An aspartate on a loop, facing the binder's CDR2, marks this site on FAD:protein FMN transferase from Pseudomonadota. Around it lie further loops, short stretches of strand and part of a helix. The binder is a 124-residue nanobody. All structures and outcomes here are computed predictions, untested by experiment.

Target sequence: MRRRQFVAAAGVLLTTLACASQGDGQLRARAARDGAVRVIVTLAIPGPKPPPEDAIRDAQERLIGALRGMRYADLRRFRSLPQLALTAGPDALEVLLTSPQVAAVAADSLAQPMAPGSR

Starting nanobody: QVQLVESGGGLVQAGGSLRLSCAASERIFSTSSMGWFRQAPGKEREFVAAISPSGGSTDYADSVKGRFTISRDNNKNTISLQMNSLKPEDTAVYYCAAINPFGPRSLEEDVRHWGQGTQVTVSS

The two are predicted to dock like this:
Amino acid sequence: MRRRQFVAAAGVLLTTLACASQGDGQLRARAARDGAVRVIVTLAIPGPKPPPEDAIRDAQERLIGALRGMRYADLRRFRSLPQLALTAGPDALEVLLTSPQVAAVAADSLAQPMAPGSR
Amino acid sequence: QVQLVESGGGLVQAGGSLRLSCAASERIFSTSSMGWFRQAPGKEREFVAAISPSGGSTDYADSVKGRFTISRDNNKNTISLQMNSLKPEDTAVYYCAAINPFGPRSLEEDVRHWGQGTQVTVSS
């Protein structure tokens, strides 16, 4: 009984950790390999959905301030979405992945998706 | 492993136009500024133009401002250099470059990858 519980607990923890970190781990690997990674950052903004544009702007400015002194470039702000796009070095990426101001970080391919009905 | 492939070079008369293209991998486009440098015979390689990964920021050498336009197509992973009002002093080998996105775009020491070059010759 004790061996089965330890193996099951360890297996569940390893599986959960691997699944939970897979996207972030890929971003970290790309940043380490290439020296940079392009990302879209979704901000964590409390309150109504969608957030008002003033709250979006203020949250964007706070996160940009937290990136001071780190390697990032080509920053784009979205006016009506709680998002930023930027090219992040490994140091900036780590702040983005660990900051409570950030709800999600996703890779940004910069390729335009095809519009519906477009060929 | 990383390849930058230029095309569109050739011979053109002064006052004419030419369009250069450079193809790169998606990885290069997502992580680099892209640009053009040129080298005339017997001269040092010099900066021409660059564009940020998103296309939101461009830089030009003073000698080409108003005549040359850099652009990018992120769906095709290409950059282009439209060269108008060409002069004999624009004669050079033009190199596509993938540039460190965190540094100045005009410095050769920040170039991470070079293309093989394409010849542009402007006859008087």

Numbering is sequential along each chain and follows no antibody scheme. Every substitution is in the binder, and each design is compared with the parent sequence, the best one up to that point.

P53H gives a predicted loss of affinity. In CDR2, P53 rests against target D74, whereas the histidine design has no reliable placement on the target. A bulkier, polar ring may fit this spot poorly.

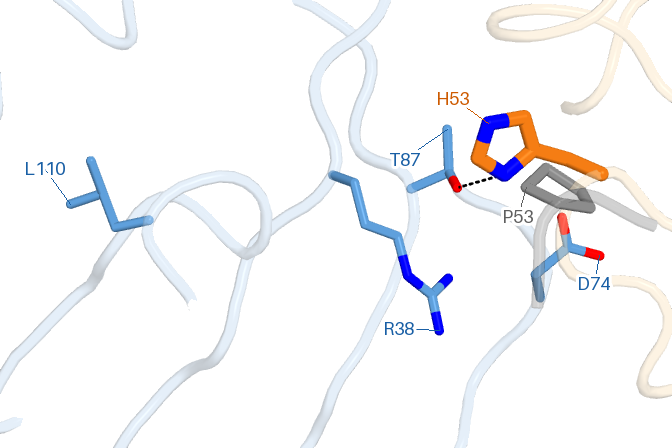
P53H near target R38, D74, T87 and L110, with the old side chain gray, the new one orange and target residues blue. Only one of the repeated predictions is pictured each time, with dashes for its possible hydrogen bonds; only those that persist from model to model count as bonds in the text.

F102L is predicted to cost affinity. In CDR3, F102 lies against target A36, R71, Y72, A73, T87, A88 and G89. With leucine the binding mode becomes uncertain, suggesting that a smaller aliphatic group cannot replace the flat ring.

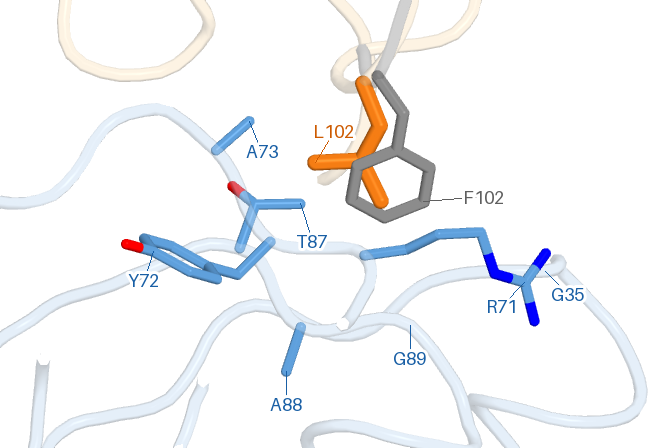
F102L, overlaid on the parent pose, near target R71, Y72, A73 and T87.

Introduced into CDR3, P101L compromises the predicted affinity. P101 touches target T87, and the leucine design does not dock convincingly. Proline restricts the backbone and may help position the neighboring F102.

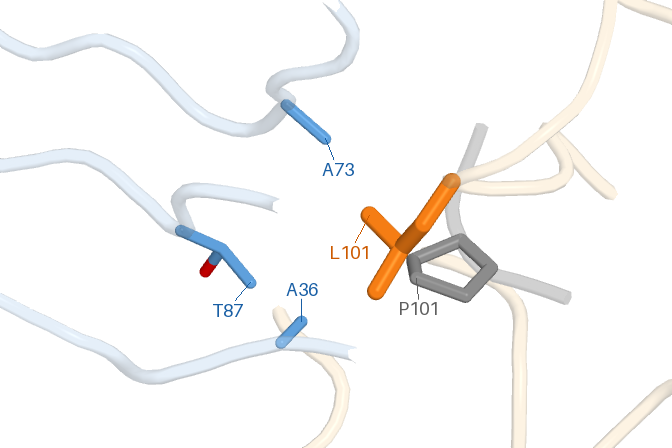
P101L near target A36, A73 and T87.

L107S produces predicted binding about equivalent to that of the parent sequence. Neither side chain at this CDR3 position keeps steady contact with the target, which may explain the tolerance. The substitution is not retained.

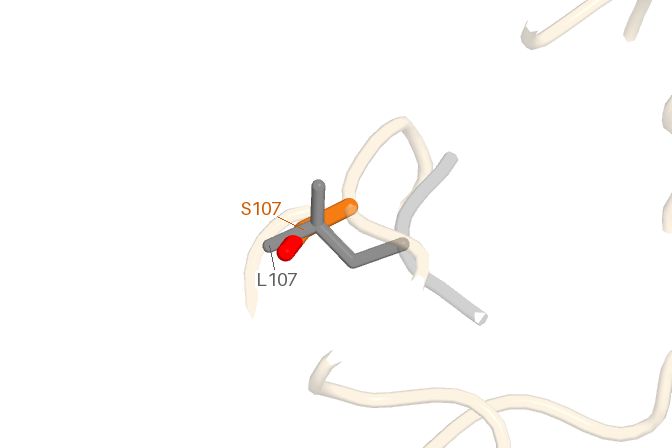
L107S, with no target residue close enough to be drawn.

P53D, S54R and F102Y together yield a binder expected to grip less firmly. In the parent, P53 touches target D74, S54 hydrogen-bonds to it, and F102 makes its broad contact. The new design has no dependable pose. An aspartate could repel D74, and the tyrosine hydroxyl could be hard to accommodate, but these effects cannot be separated.

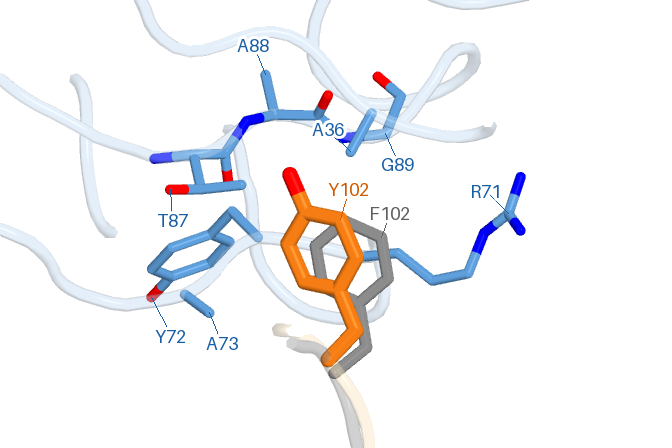
F102Y, overlaid on the parent pose, near target A36, R71, Y72, A73 and T87.

Modelling indicates that T31I strengthens the interface. In CDR1, threonine touches only target A36, while isoleucine also reaches D34 and V37. It keeps the branch at the beta carbon and adds nonpolar surface, which plausibly suits this patch. This design becomes the parent sequence.

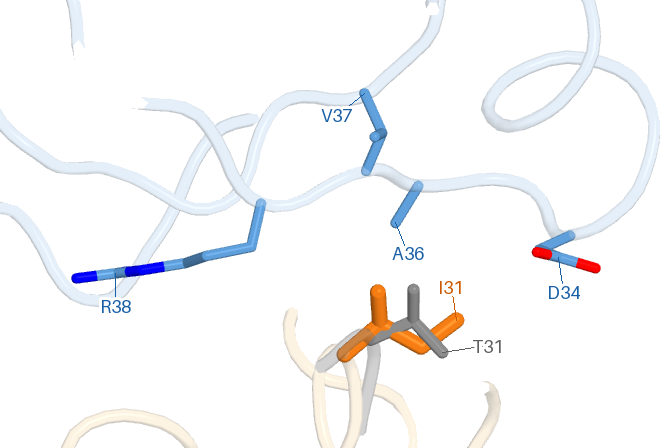
T31I near target D34, A36, V37 and R38.

For I31L, the prediction is a large loss of affinity. The fit of I31 against target D34, A36 and V37 gives way to an unresolved binding mode. Because leucine is an isomer of isoleucine, the position appears to select for shape, probably beta branching.

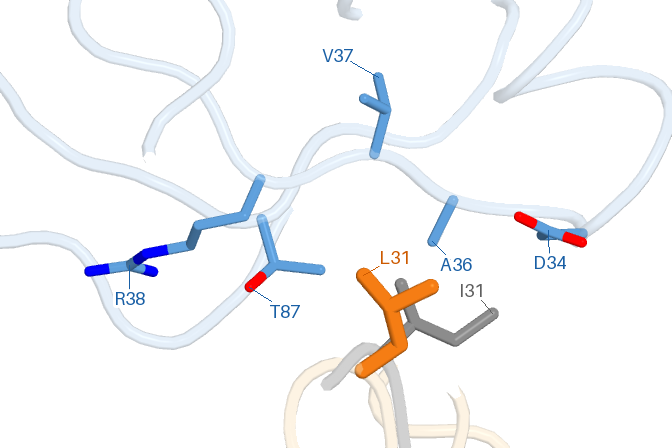
I31L near target D34, A36, V37, R38 and T87.

R27L, F102M and R112H together lower the predicted affinity. In the parent, CDR1 residue R27 forms a salt bridge with target D34, despite lying near the like-charged target R33, and CDR3 residue R112 hydrogen-bonds to the D34 backbone. The design alters both and removes the F102 ring. No credible complex emerges, and no single substitution can be blamed.

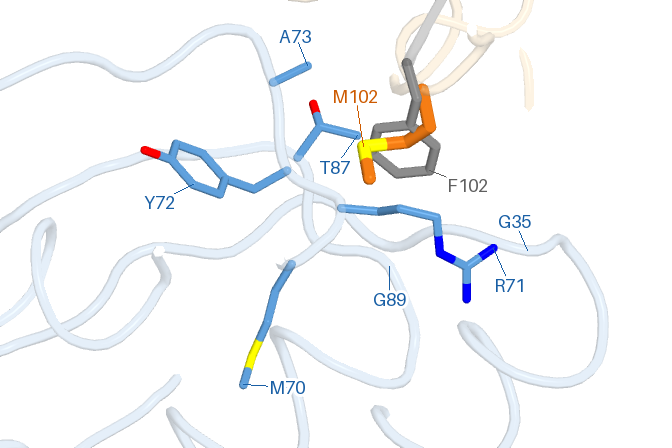
F102M, overlaid on the parent pose, near target R71, Y72, A73 and T87.

Introduced alone, S54K severely compromises the predicted affinity. S54 hydrogen-bonds to target D74, and the lysine design cannot be placed with confidence. Although lysine could in principle pair with aspartate, its length and charge may be unwelcome near target R38 and R76.

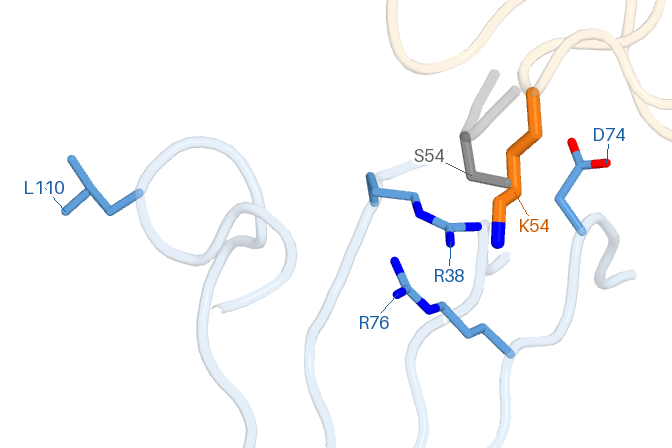
S54K near target R38, D74, R76 and L110.

S30I, I31V, S52N and P53L together produce tighter predicted binding. S30 only grazes target R38, S109 and L110, whereas I30 settles against L110. L53 keeps the proline's contact with target D74 and extends to R38 and L110. N52 preserves a hydrogen bond to D74, and V31 retains target A36 and V37 but gives up D34.

Added nonpolar contact around L110 is a plausible source of the gain, although no substitution is isolated. S54 loses its hydrogen bonds to D74, so these appear dispensable in this setting. All four substitutions pass into the parent sequence.

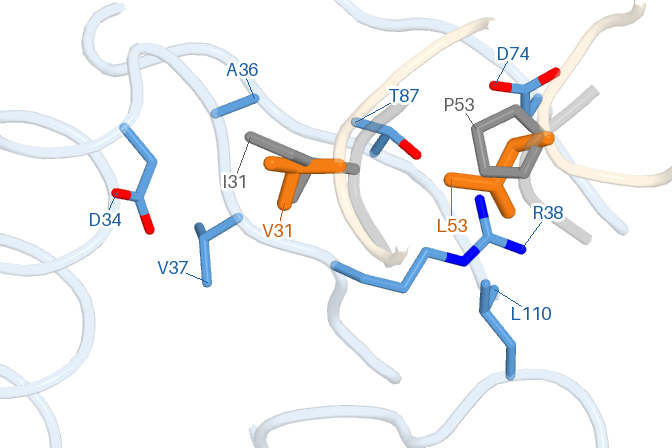
I31V and P53L near target A36, V37, R38, D74 and L110.

N52K, P101L and R112E yield a binder expected to grip far less firmly. They replace residues that contact target D74, T87 and the D34 backbone, respectively, and leave no trustworthy pose. P101L is already unfavorable alone, and a glutamate near D34 may add repulsion.

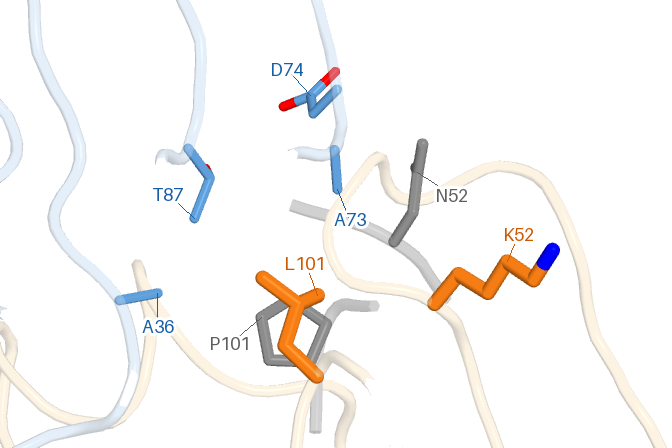
P101L and N52K near target A36, A73, D74 and T87.

In the model, I30M, L53N and R112Y greatly weaken the interface. The parent's I30 and L53 both lean on target L110, and R112 bonds to the D34 backbone, while the new design's placement is uncertain. A flexible methionine and a polar asparagine may cover L110 poorly, though their separate effects are unknown.

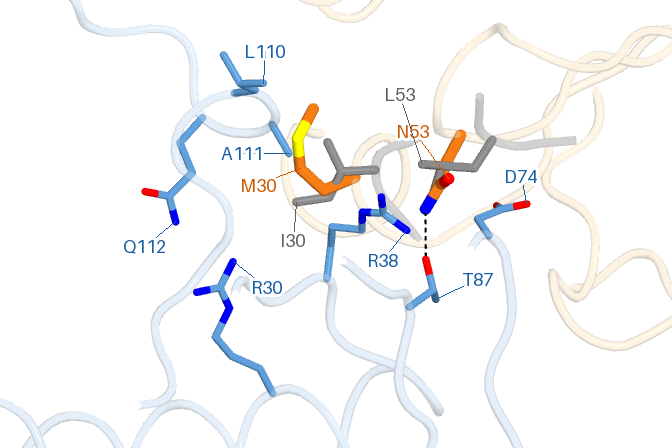
L53N and I30M near target R38, D74, T87 and L110.

I28T, I30S, L53S and R112N bring a large predicted loss of affinity, with no settled binding mode. Binder I28 has no steady target contact, and R112 bonds to the D34 backbone. Small polar serines at 30 and 53 remove nonpolar surface that meets target L110, a likely contributor.

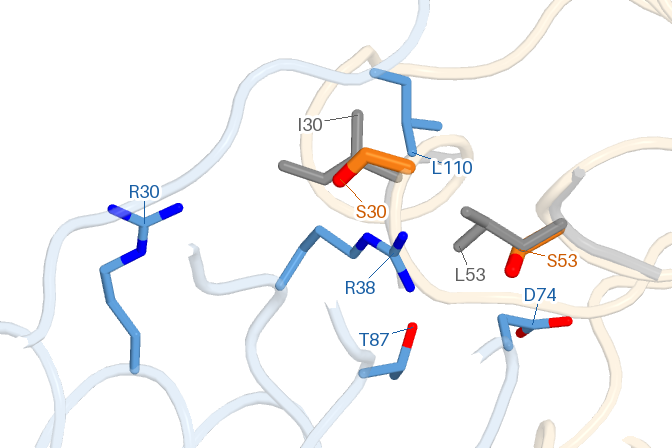
L53S and I30S, overlaid on the parent pose, near target R38, D74 and L110.

R112N alone reduces the predicted affinity. Asparagine keeps the hydrogen bond to the target D34 backbone and also rests against that residue, but the binder shifts. Binder H113 gains a hydrogen bond to D34, P101 reaches target A36, and R27 approaches the like-charged target R30. Meanwhile N52 loses its bond to target D74, and L53 leaves R38 and L110. The shorter side chain seems to draw the binder toward D34 at the expense of CDR2.

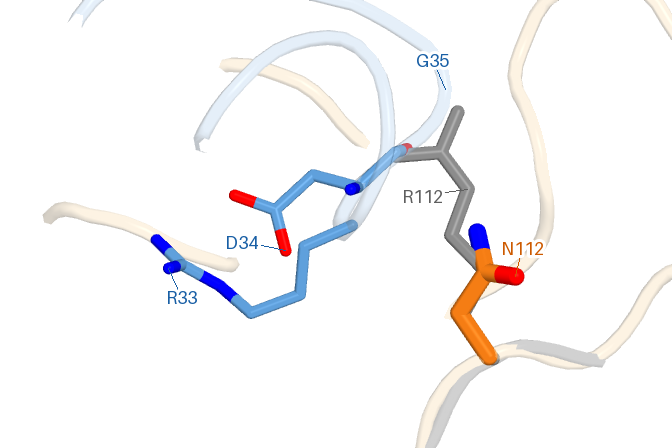
R112N near target R33, D34 and G35, with the old binder overlaid on the new pose.

Introduced together, I30L, P101V and R112K sharply compromise the predicted affinity. The original residues meet target L110, T87 and D34, respectively, and the design has no well-defined pose. The substitutions keep hydrophobicity or charge, so side-chain shape or the loss of proline's backbone constraint may be responsible.

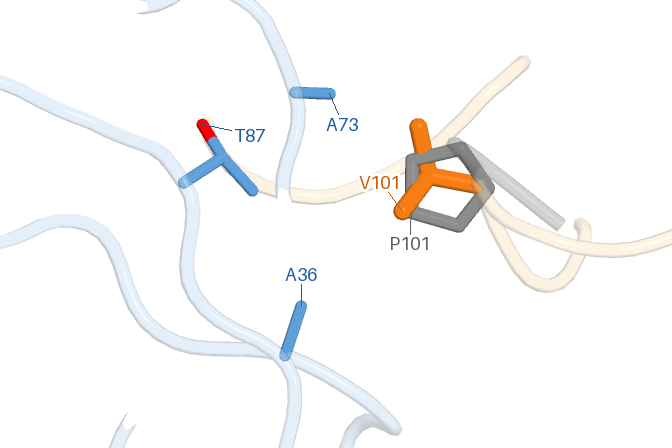
P101V near target A36, A73 and T87.

R112W produces tighter predicted binding. The arginine's hydrogen bond to the target D34 backbone gives way to tryptophan lying against G35. Glycine has no side chain, so its exposed backbone plausibly suits a broad, flat ring. The substitution joins the parent sequence.

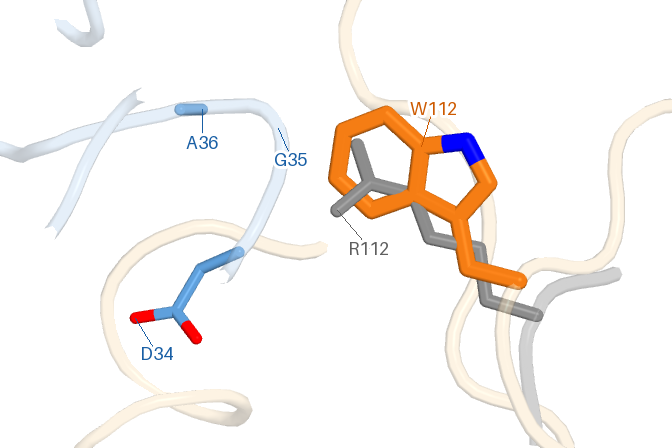
R112W near target D34, G35 and A36.

V31I, E109S and D110N yield a binder expected to grip more firmly. V31 touches target A36 and V37, and I31 adds D34 and T87. Binder positions 109 and 110, in CDR3, have no steady target contact before or after, although the substitutions remove negative charge. Binder E26 gains hydrogen bonds to target S109 and the target L110 backbone. The fuller fit at 31 echoes T31I, but credit cannot be divided. All three substitutions are retained.

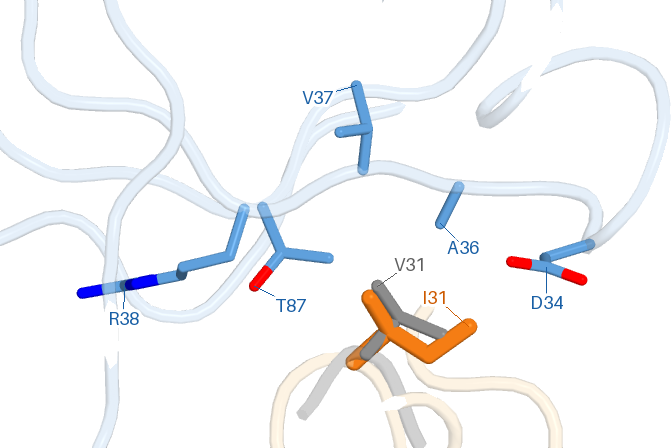
V31I near target D34, A36, V37, R38 and T87.

This design is the best overall, with a confidently modelled interface and predicted binding far stronger than at the start. It carries S30I, T31I, S52N, P53L, E109S, D110N and R112W.

Final nanobody: QVQLVESGGGLVQAGGSLRLSCAASERIFIISSMGWFRQAPGKEREFVAAINLSGGSTDYADSVKGRFTISRDNNKNTISLQMNSLKPEDTAVYYCAAINPFGPRSLESNVWHWGQGTQVTVSS

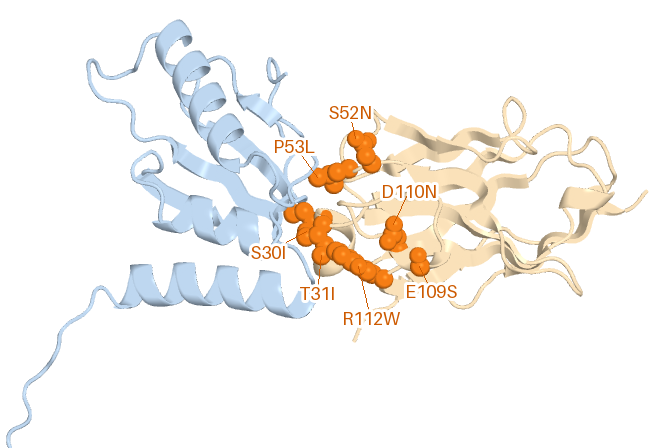
The final complex, with the target pale blue, the binder pale orange and side chains that differ from the start as orange spheres.

The predictions favor a binder that covers this target with closely fitted nonpolar side chains. Position 102 favors phenylalanine against target A36, R71 to A73, T87 and G89, with proline before it. Position 31 favors beta-branched isoleucine against target D34, A36 and V37, and position 112 favors tryptophan over G35. Isoleucine at 30 and leucine at 53, supported only in combination, cover the region of target R38, D74 and L110, with binder F29 and N74 also touching L110. Polar contacts come from binder R27, paired with target D34, and E26, bonded to target S109 and L110.

The predictions disfavor leucine at 31, 101 or 102, histidine at 53, lysine at 54 and asparagine at 112. Other polar residues at 53 also appear only in designs predicted to bind less well. Across these designs, side-chain shape seems to matter more than keeping any particular hydrogen bond.